# Fitting a nanobody to Enhancer of rudimentary homolog

This site on Enhancer of rudimentary homolog mixes oily and charged surfaces. Its helices present aliphatic and aromatic side chains close to acidic and basic ones, with a loop alongside. A binder has to cover the hydrophobic parts without crowding them or burying a charge that has no partner.

Target sequence: MSHTILLVQPTKRPEGRTYADYESVNECMEGICKMYEEHLKRMDHISPSITYGISQLFDFIDDLADLSCLVYRADIQTYQPYDKDWIKEKIYVLLCWQAQQARK

Starting nanobody (VHH): EVQLAESGGGLVEPGGSLRLSCAASGRTEDIISMGWGRQAPGKQRELVATITIFGTTDYVDSVKGRFTISRDNAKNTVYLQMNSLKPEDTAVYYCNAKSLIGLTTLVDSWGQGTQVTVSS

Here is the predicted structure of the unmutated complex.
């Protein structure tokens, strides 16, 4: 369990910066997925005929002006910063694991 | 759905090389990894090489250092460079694509296979 702080700048305007905190990296990754789902609902109301995939989620992340997180490392008693590329890979791992469990 | 078309199989002497190709079509935007499995007569199909959308590769020990998987810029075509081929590499090689549908459902797709025969 690693306390995780998510830092988001949706557009190039710095006044839109926000943060959220989570009790774990996985909860943070789930939070980003929820942010994407809310974005879809806001922008064009999800059509039942549109199936989205991981590539669209990653495009959404790339289109954010900034996205990063700070993850607490108990072994060195400090927060480590991570960027969009790290976040995408952690989301990939989480979603694959969740989908694998749902098959069972 | 994802359709997979393999090519490049054939007959080769031990120590030789072959390059397999696989083109994916259809719903390729959901693909999260591609790879190659093989099935020798009387054996179960085994994945031997995989590559993720991040470019991370993985190999079974029996082919490490001899086989190299790669993916093109469009990420819809994968290649398997097979060097230093041995008779035990003889098998039907199948292209594999793993897709994540709607961020929740894993689906495996397999090609029809291409025969690789290594014989002295």
């Amino acid at each position: 369990m690693s306390h995780t702080i998510l830092l988001v700048q949706p557009t190039k305007r710095p006044e839109g910066r926000t943060y959220a905190d989570y009790e774990s990296v996985n909860e943070c990754m789930e939070g980003i997925c929820k942010m994407y789902e809310e974005h879809l609902k806001r922008m064009d109301h999800i059509s039942p005929s549109i199936t989205y995939g991981i590539s669209q989620l990653f495009d959404f992340i790339d289109d954010l002006a900034d996205l990063s997180c700070l993850v607490y490392r108990a072994d060195i008693q400090t927060y480590q910063p991570y960027d969009k590329d790290w976040i995408k890979e952690k989301i990939y791992v989480l979603l694959c694991w969740q989908a694998q469990q749902a098959r069972k | 759905e994802v359709q997979l078309a393999e090519s490049g199989g054939g007959l080769v002497e031990p120590g030789g090389s072959l390059r397999l190709s696989c083109a994916a079509s259809g719903r390729t935007e959901d693909i999260i990894s591609m790879g190659w499995g093989r099935q020798a007569p009387g054996k179960q199909r085994e994945l031997v090489a995989t590559i993720t959308i991040f470019g991370t590769t993985d190999y079974v020990d029996s082919v490490k250092g001899r086989f190299t998987i790669s993916r093109d810029n469009a990420k819809n075509t994968v290649y398997l460079q097979m060097n230093s081929l041995k008779p035990e590499d003889t098998a039907v090689y199948y292209c594999n694509a793993k897709s994540l549908i709607g961020l929740t459902t894993l689906v495996d797709s397999w090609g029809q296979g291409t025969q690789v025969t290594v014989s002295s």

The structures and binding effects described here all come from computational prediction, not experiment. Residues are numbered sequentially along each chain, without an antibody numbering scheme.

At the start, the nanobody's CDR1 and CDR2 meet the target around Ile54, Phe58 and Tyr92, while CDR3 reaches from the target's Tyr52 to its Arg103. Each variant is compared with the baseline, the best design so far. Headings name mutations in the binder.

## Arginine in place of Thr56

The binder's Thr56, in CDR2, only grazes the target's Glu89. The mutation is expected to help, and it enters the baseline.

Arg56 lies against Glu89 and forms a salt bridge with it. A long, positive side chain probably suits an acid that threonine can hardly reach, even though the binder's Ile53 loses contact with the target's Phe58.

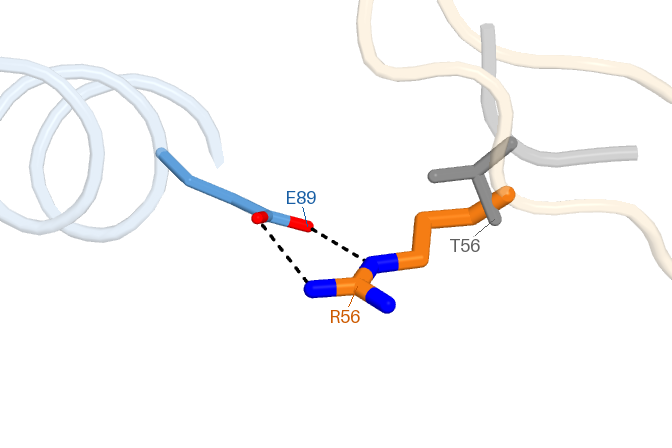
Arginine in place of Thr56 beside Glu89, with the old side chain gray, the new one orange and the target's residues blue. In every panel, a dashed line is a polar contact in that particular model; the description keeps to bonds found in a majority of the models.

## Methionine in place of Thr52

In CDR2, Thr52 rests on the target's Tyr92. Methionine is expected to hurt badly, so threonine stays.

The model no longer places the nanobody with confidence. The space beside the tyrosine may admit only a short side chain.

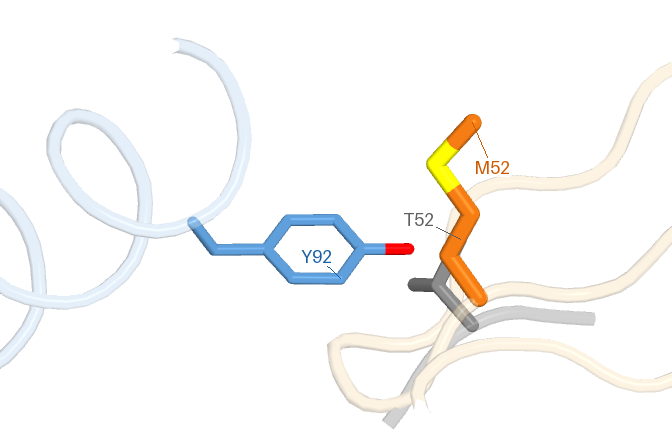
Methionine in place of Thr52, with the target's Tyr92.

## Histidine in place of Asp30, valine in place of Phe54, glutamate in place of Leu106

Asp30 in CDR1 brushes the target's Gly53 and Ile54. Phe54 in CDR2 covers the target's Phe58, Lys88, Glu89 and Tyr92, and Leu106 in CDR3 lies on its Ala99 and Gln100. Together the mutations are expected to help, and all are carried forward.

His30 settles on Gly53, Val54 keeps the phenylalanine's partners, and Glu106 makes a salt bridge to the target's Arg103. The binder's Glu29 gains backbone-to-backbone hydrogen bonds with the target's Ile54 and Ser55, while its Leu103 loses some packing. Charge pairing and backbone bonding could both contribute, but no single mutation can be credited.

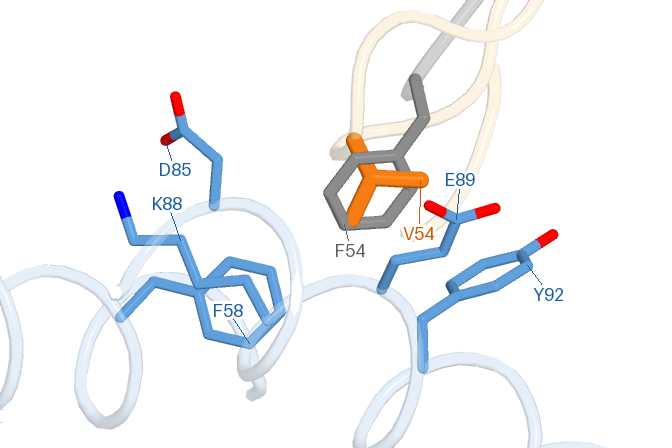
Valine in place of Phe54, with the target's Phe58, Asp85, Lys88, Glu89 and Tyr92.

## Serine in place of Val107

Val107, in CDR3, has no lasting contact with the target. Serine is expected to make little difference, and the baseline keeps valine.

Ser107 finds no partner either, which probably explains the indifference, although the neighboring Glu106 now touches the target's Ala99.

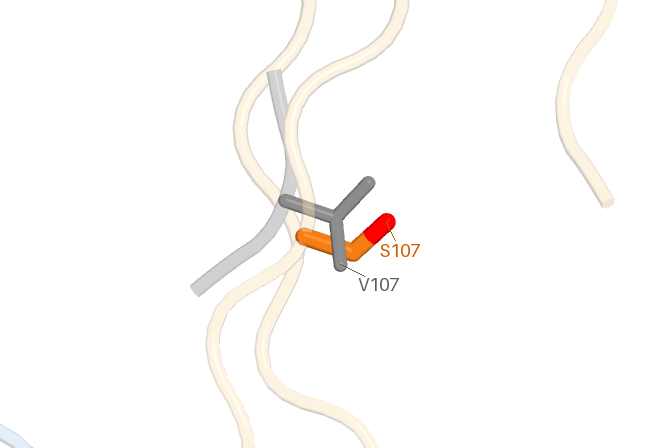
Serine in place of Val107, with no target residue close enough to draw.

## Methionine in place of Ile32, serine in place of Val107

Ile32 in CDR1 sits against the target's Ile54 and Tyr92, while the binder's Val107 has no steady partner. This pair is expected to help, and both mutations join the baseline.

Met32 keeps isoleucine's contacts and extends to the target's Leu95. In CDR3, Leu100 reaches the target's Ala99, and Leu103 regains its Gly53 and Ile54. Since serine alone changed little, methionine is the likely cause: its flexible, unbranched chain may fill this hydrophobic patch more completely.

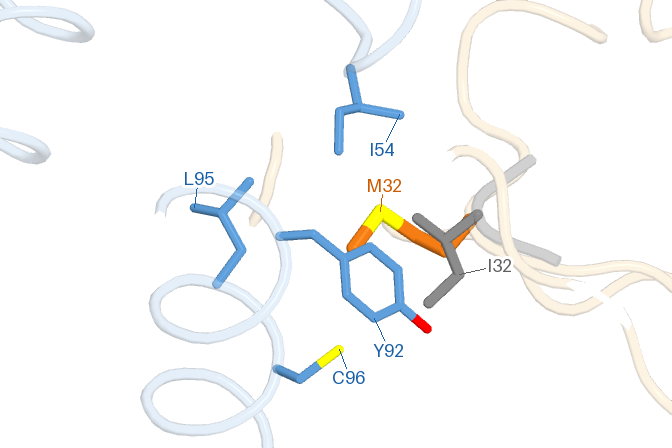
Methionine in place of Ile32, with the target's Ile54, Tyr92, Leu95 and Cys96.

## Glutamate in place of Asp108

Asp108 in CDR3 paired with the target's Arg103 at the start but has no stable contact in the baseline. Binding is expected to stay about the same, and aspartate is retained.

The longer acid also fails to engage the target, perhaps because the binder's Glu106 already serves that arginine.

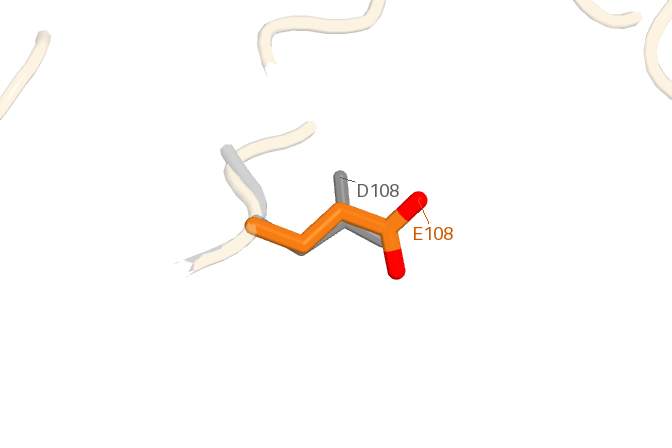
Glutamate in place of Asp108, with no target residue near enough to show.

## Leucine in place of Val54

The binder's Val54 touches the target's Phe58, Lys88, Glu89 and Tyr92. Leucine is expected neither to help nor to hurt appreciably, so valine remains.

Leu54 meets the same residues, and small shifts nearby include a hydrogen bond from the backbone of the binder's Met32 to Tyr92. This position seems to allow some variety in hydrophobic size.

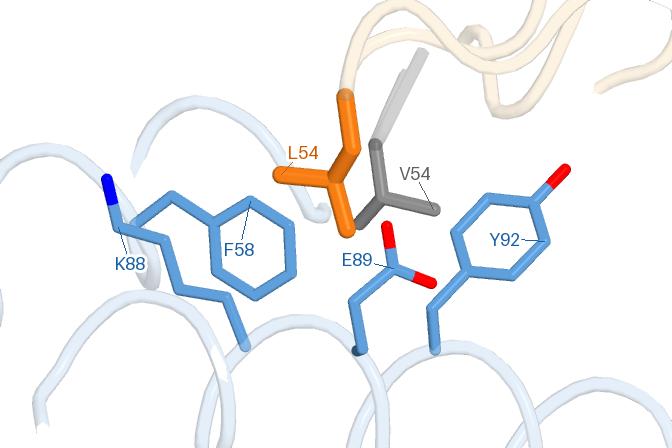
Leucine in place of Val54, with the target's Phe58, Lys88, Glu89 and Tyr92.

## Glutamine in place of Glu29, valine in place of Leu100, threonine in place of Ile101

Glu29 in CDR1 hydrogen-bonds through its backbone to the target's Ile54 and Ser55 and leans on its Gln56. In CDR3, Leu100 covers the target's Leu95 and Ala99, and Ile101 skims its Thr51. The combination is expected to hurt severely and is dropped.

No reliable binding arrangement emerges. Valine may fall short of the helix, or losing the charge may unsettle CDR1, but the effects cannot be separated.

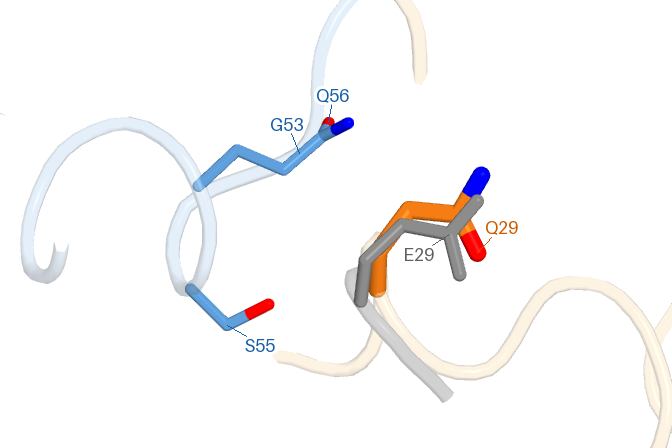
Glutamine in place of Glu29, with the target's Gly53, Ser55 and Gln56.

## Leucine in place of Ile31, tyrosine in place of Met32, serine in place of Ile53

In CDR1, Ile31 hardly meets the target's Ile54, whereas Met32 contacts its Ile54, Tyr92 and Leu95. Ile53 in CDR2 now nestles among the target's Ile54, Ser55, Phe58 and Tyr92. These mutations are expected to hurt greatly, and none is kept.

The nanobody's position becomes uncertain. Tyrosine could crowd the hydrophobic patch, and serine could leave part of it uncovered.

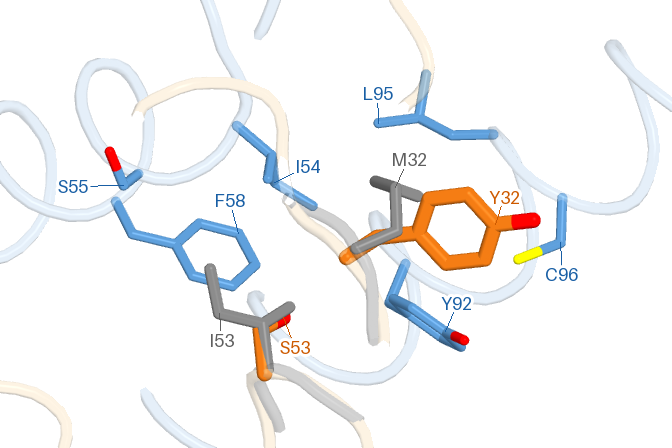
Tyrosine in place of Met32 and serine in place of Ile53, laid onto the baseline's pose near the target's Ile54, Phe58, Tyr92 and Leu95.

## Alanine in place of Ser33, threonine in place of Arg56, leucine in place of Glu106

Ser33 in CDR1 grazes the target's Tyr92. The binder's Arg56 pairs with the target's Glu89, and its Glu106 pairs with the target's Arg103 while touching Ala99. The variant is expected to hurt substantially, so the baseline holds.

Ala33 remains marginal, Thr56 has no steady partner, and Leu106 keeps only Ala99. Both salt bridges vanish, a plausible cause, though hydrophobic packing also slips elsewhere.

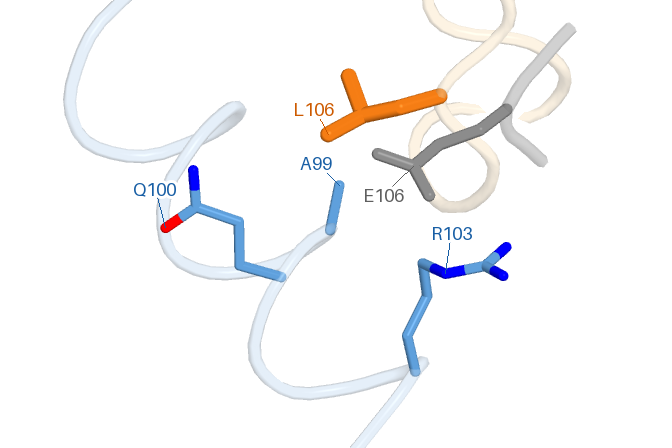
Leucine in place of Glu106, with the target's Ala99, Gln100 and Arg103.

## Threonine in place of Glu29, isoleucine in place of Met32, tyrosine in place of Val54

The binder's Glu29 bonds to the target's Ile54 and Ser55, its Met32 reaches Ile54, Tyr92 and Leu95, and its Val54 sits by Phe58, Lys88, Glu89 and Tyr92. Changing them together is expected to hurt heavily, and the variant is set aside.

The model cannot settle on a complex. Earlier designs accommodated Ile32, so suspicion falls more on Thr29 or Tyr54, without deciding between them.

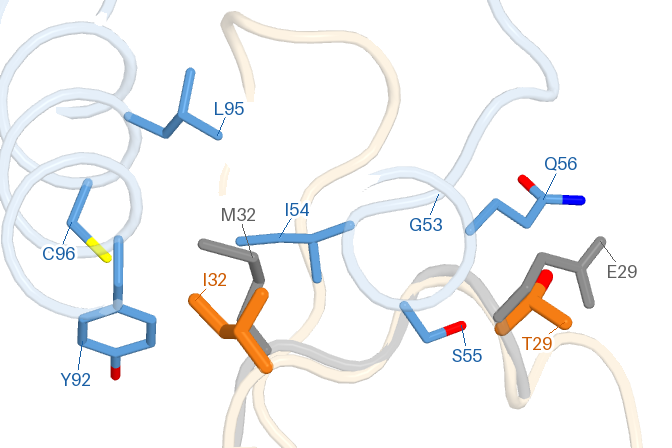
Threonine in place of Glu29 and isoleucine in place of Met32, with target residues including Ile54, Ser55, Tyr92 and Leu95.

## Tyrosine in place of Leu100

Leu100 in CDR3 lies across the target's Leu95 and Ala99. Tyrosine is expected to hurt considerably, and leucine stays.

Tyr100 touches Cys96 and Ala99 but gives up Leu95, and the binder's Leu103 loses the target's Tyr52, Gly53 and Ile54. The ring probably displaces CDR3, so the cost spreads beyond the mutated residue.

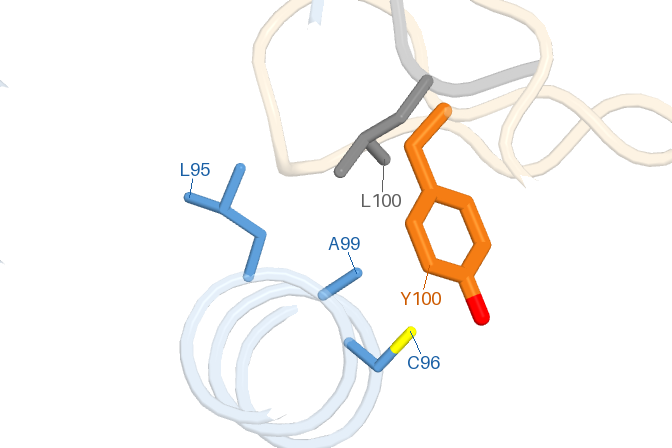
Tyrosine in place of Leu100, with the target's Leu95, Cys96 and Ala99.

## Tyrosine in place of Met32

The binder's Met32 fits against the target's Ile54, Tyr92 and Leu95. On its own, this mutation is expected to hurt sharply, and it is discarded.

No trustworthy pose remains. A rigid ring with a polar tip seems unsuited to a space that accepts isoleucine or methionine. This could suffice to explain the earlier variant containing Tyr32, leaving its other mutations unjudged.

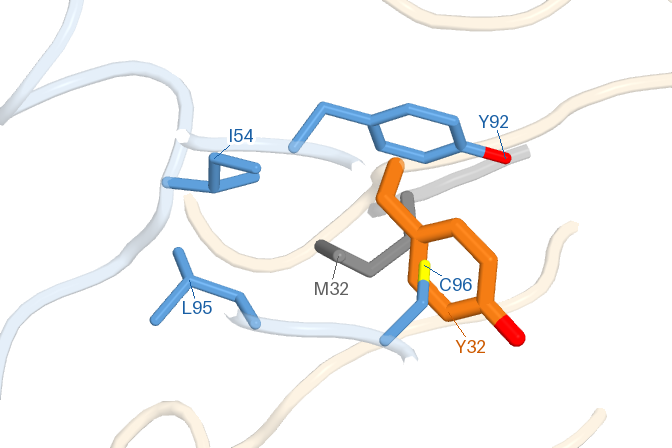
Tyrosine in place of Met32, with the target's Ile54, Tyr92, Leu95 and Cys96.

## Valine in place of Ile53, tyrosine in place of Arg56, isoleucine in place of Leu103

In CDR2, Ile53 contacts the target's Ile54, Ser55, Phe58 and Tyr92, and Arg56 pairs with its Glu89. Leu103 in CDR3 spans the target's Tyr52, Gly53, Ile54 and Leu95. The set is expected to hurt markedly and is not adopted.

Val53 loses Ser55 and Phe58, Tyr56 offers Glu89 a hydrogen bond instead of a salt bridge, and Ile103 moves to the target's Gln98. Any of these might contribute; even swapping leucine for its isomer may alter the fit.

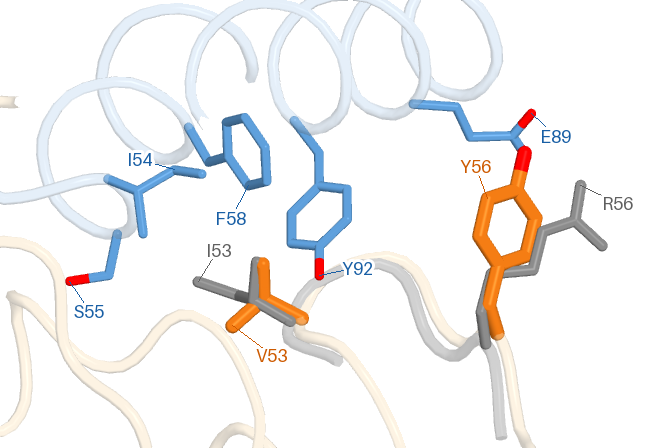
Valine in place of Ile53 and tyrosine in place of Arg56, with the target's Ile54, Ser55, Phe58, Glu89 and Tyr92.

## Threonine in place of Ile53, alanine in place of Val54, tyrosine in place of Glu106

The binder's Ile53 and Val54 both touch the target's Phe58 and Tyr92, while its Glu106 pairs with the target's Arg103. This variant is expected to hurt a great deal, leaving the baseline unchanged.

Its placement is unresolved. Trimming hydrophobic surface from CDR2 while removing a charge pair may be too much to lose at once.

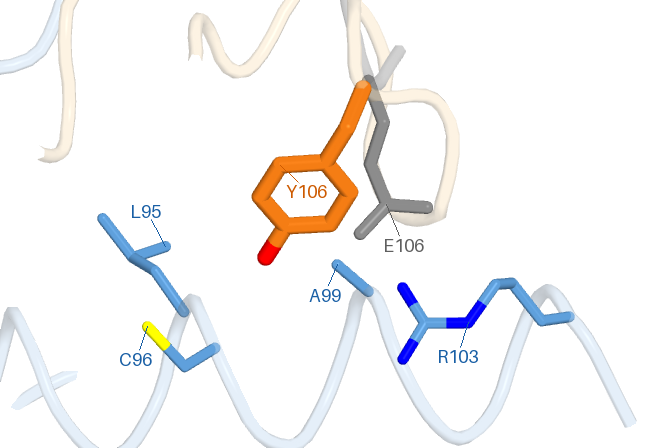
Tyrosine in place of Glu106, laid onto the baseline's pose beside the target's Leu95, Cys96, Ala99 and Arg103.

## Leucine in place of Ser33, tryptophan in place of Thr52, phenylalanine in place of Leu103

The binder's Ser33 skims the target's Tyr92, and its Thr52 rests on that ring. Its Leu103 bridges the target's Tyr52 loop and Leu95. The mutations are expected to hurt badly and are left behind.

The prediction gives no dependable complex. Every replacement is larger, so crowding is plausible, and Trp52 is a natural suspect given the result with methionine there.

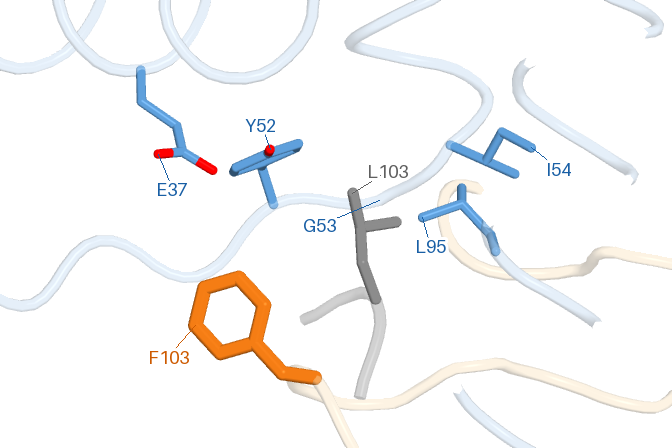
Phenylalanine in place of Leu103, laid onto the baseline's pose near the target's Tyr52, Gly53, Ile54 and Leu95.

## Phenylalanine in place of Val54, phenylalanine in place of Leu100, tryptophan in place of Glu106

The binder's Val54 adjoins the target's Phe58 and Tyr92, its Leu100 covers Leu95 and Ala99, and its Glu106 engages Arg103. The aromatic replacements are expected to hurt severely, and none survives.

The model finds no convincing fit. Phe54 was accommodated at the start, so a ring at position 100 or the loss of the acid at 106 seems the likelier cause.

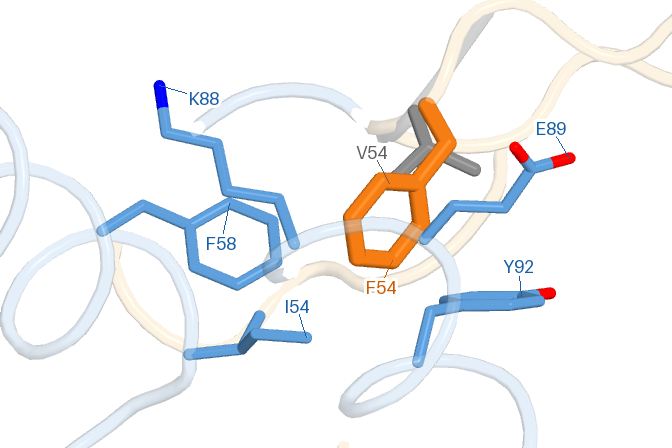
Phenylalanine in place of Val54, laid onto the baseline's pose among the target's Ile54, Phe58, Lys88, Glu89 and Tyr92.

## Histidine in place of Glu29, isoleucine in place of His30, tryptophan in place of Ile31

In CDR1, Glu29 bonds to the target's Ile54 and Ser55, His30 lies on its Tyr52 and Gly53, and Ile31 brushes its Ile54. Rewriting this stretch is expected to hurt greatly, so the baseline stands.

No clear binding position is predicted. Backbone hydrogen bonds depend on loop shape, which these adjacent mutations may disturb.

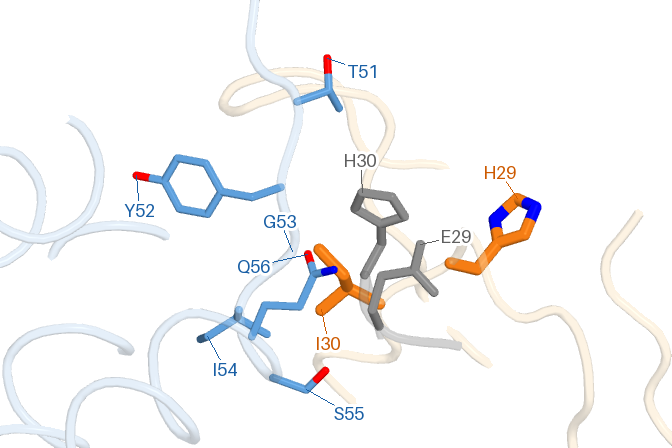
Histidine in place of Glu29 and isoleucine in place of His30, laid onto the baseline's pose along the target's Thr51 to Gln56.

## The resulting design

The best design carries His30, Met32, Val54, Arg56, Glu106 and Ser107. It is predicted to bind far better than the starting nanobody, with a confidently modelled interface.

Final sequence: EVQLAESGGGLVEPGGSLRLSCAASGRTEHIMSMGWGRQAPGKQRELVATITIVGRTDYVDSVKGRFTISRDNAKNTVYLQMNSLKPEDTAVYYCNAKSLIGLTTESDSWGQGTQVTVSS

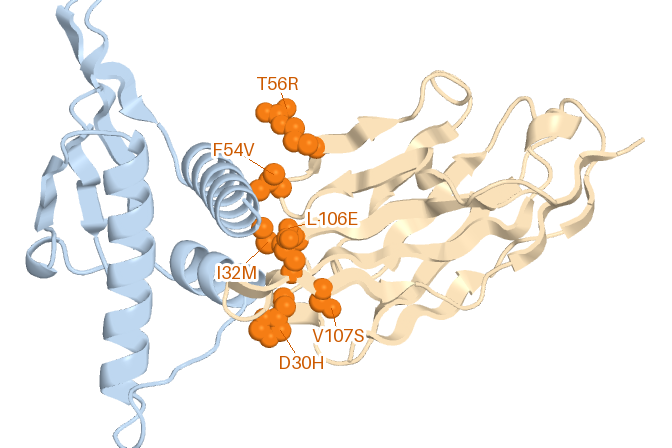
The whole final complex, with the target pale blue, the binder pale orange and side chains that differ from the start as orange spheres.

## What this target wants from a binder

The predictions favor aliphatic side chains over the target's Ile54, Phe58, Tyr92 and Leu95. In the binder, that means methionine at 32, isoleucine at 53, valine or leucine at 54 and leucine at 100 and 103, with a small threonine at 52. The preferences at 53 and 103 are less certain, because those positions only changed alongside others.

Around this core, the predictions favor complementary charges: the binder's Arg56 for the target's Glu89 and, on less direct evidence, its Glu106 for the target's Arg103. They also favor preserving the loop shapes that let the binder's Glu29 bond to the backbone of the target's Ile54 and Ser55, its His30 rest on Tyr52 and Gly53, and its Gly102 bond to the backbone of Tyr52. Binder positions 107 and 108 matter little in the substitutions tried.

The clearest things to avoid in the binder are tyrosine at 32 or 100 and methionine at 52, each expected to hurt badly on its own. Combinations that remove the salt bridges, shrink the CDR2 hydrophobes or rewrite positions 29 to 31 are also disfavored.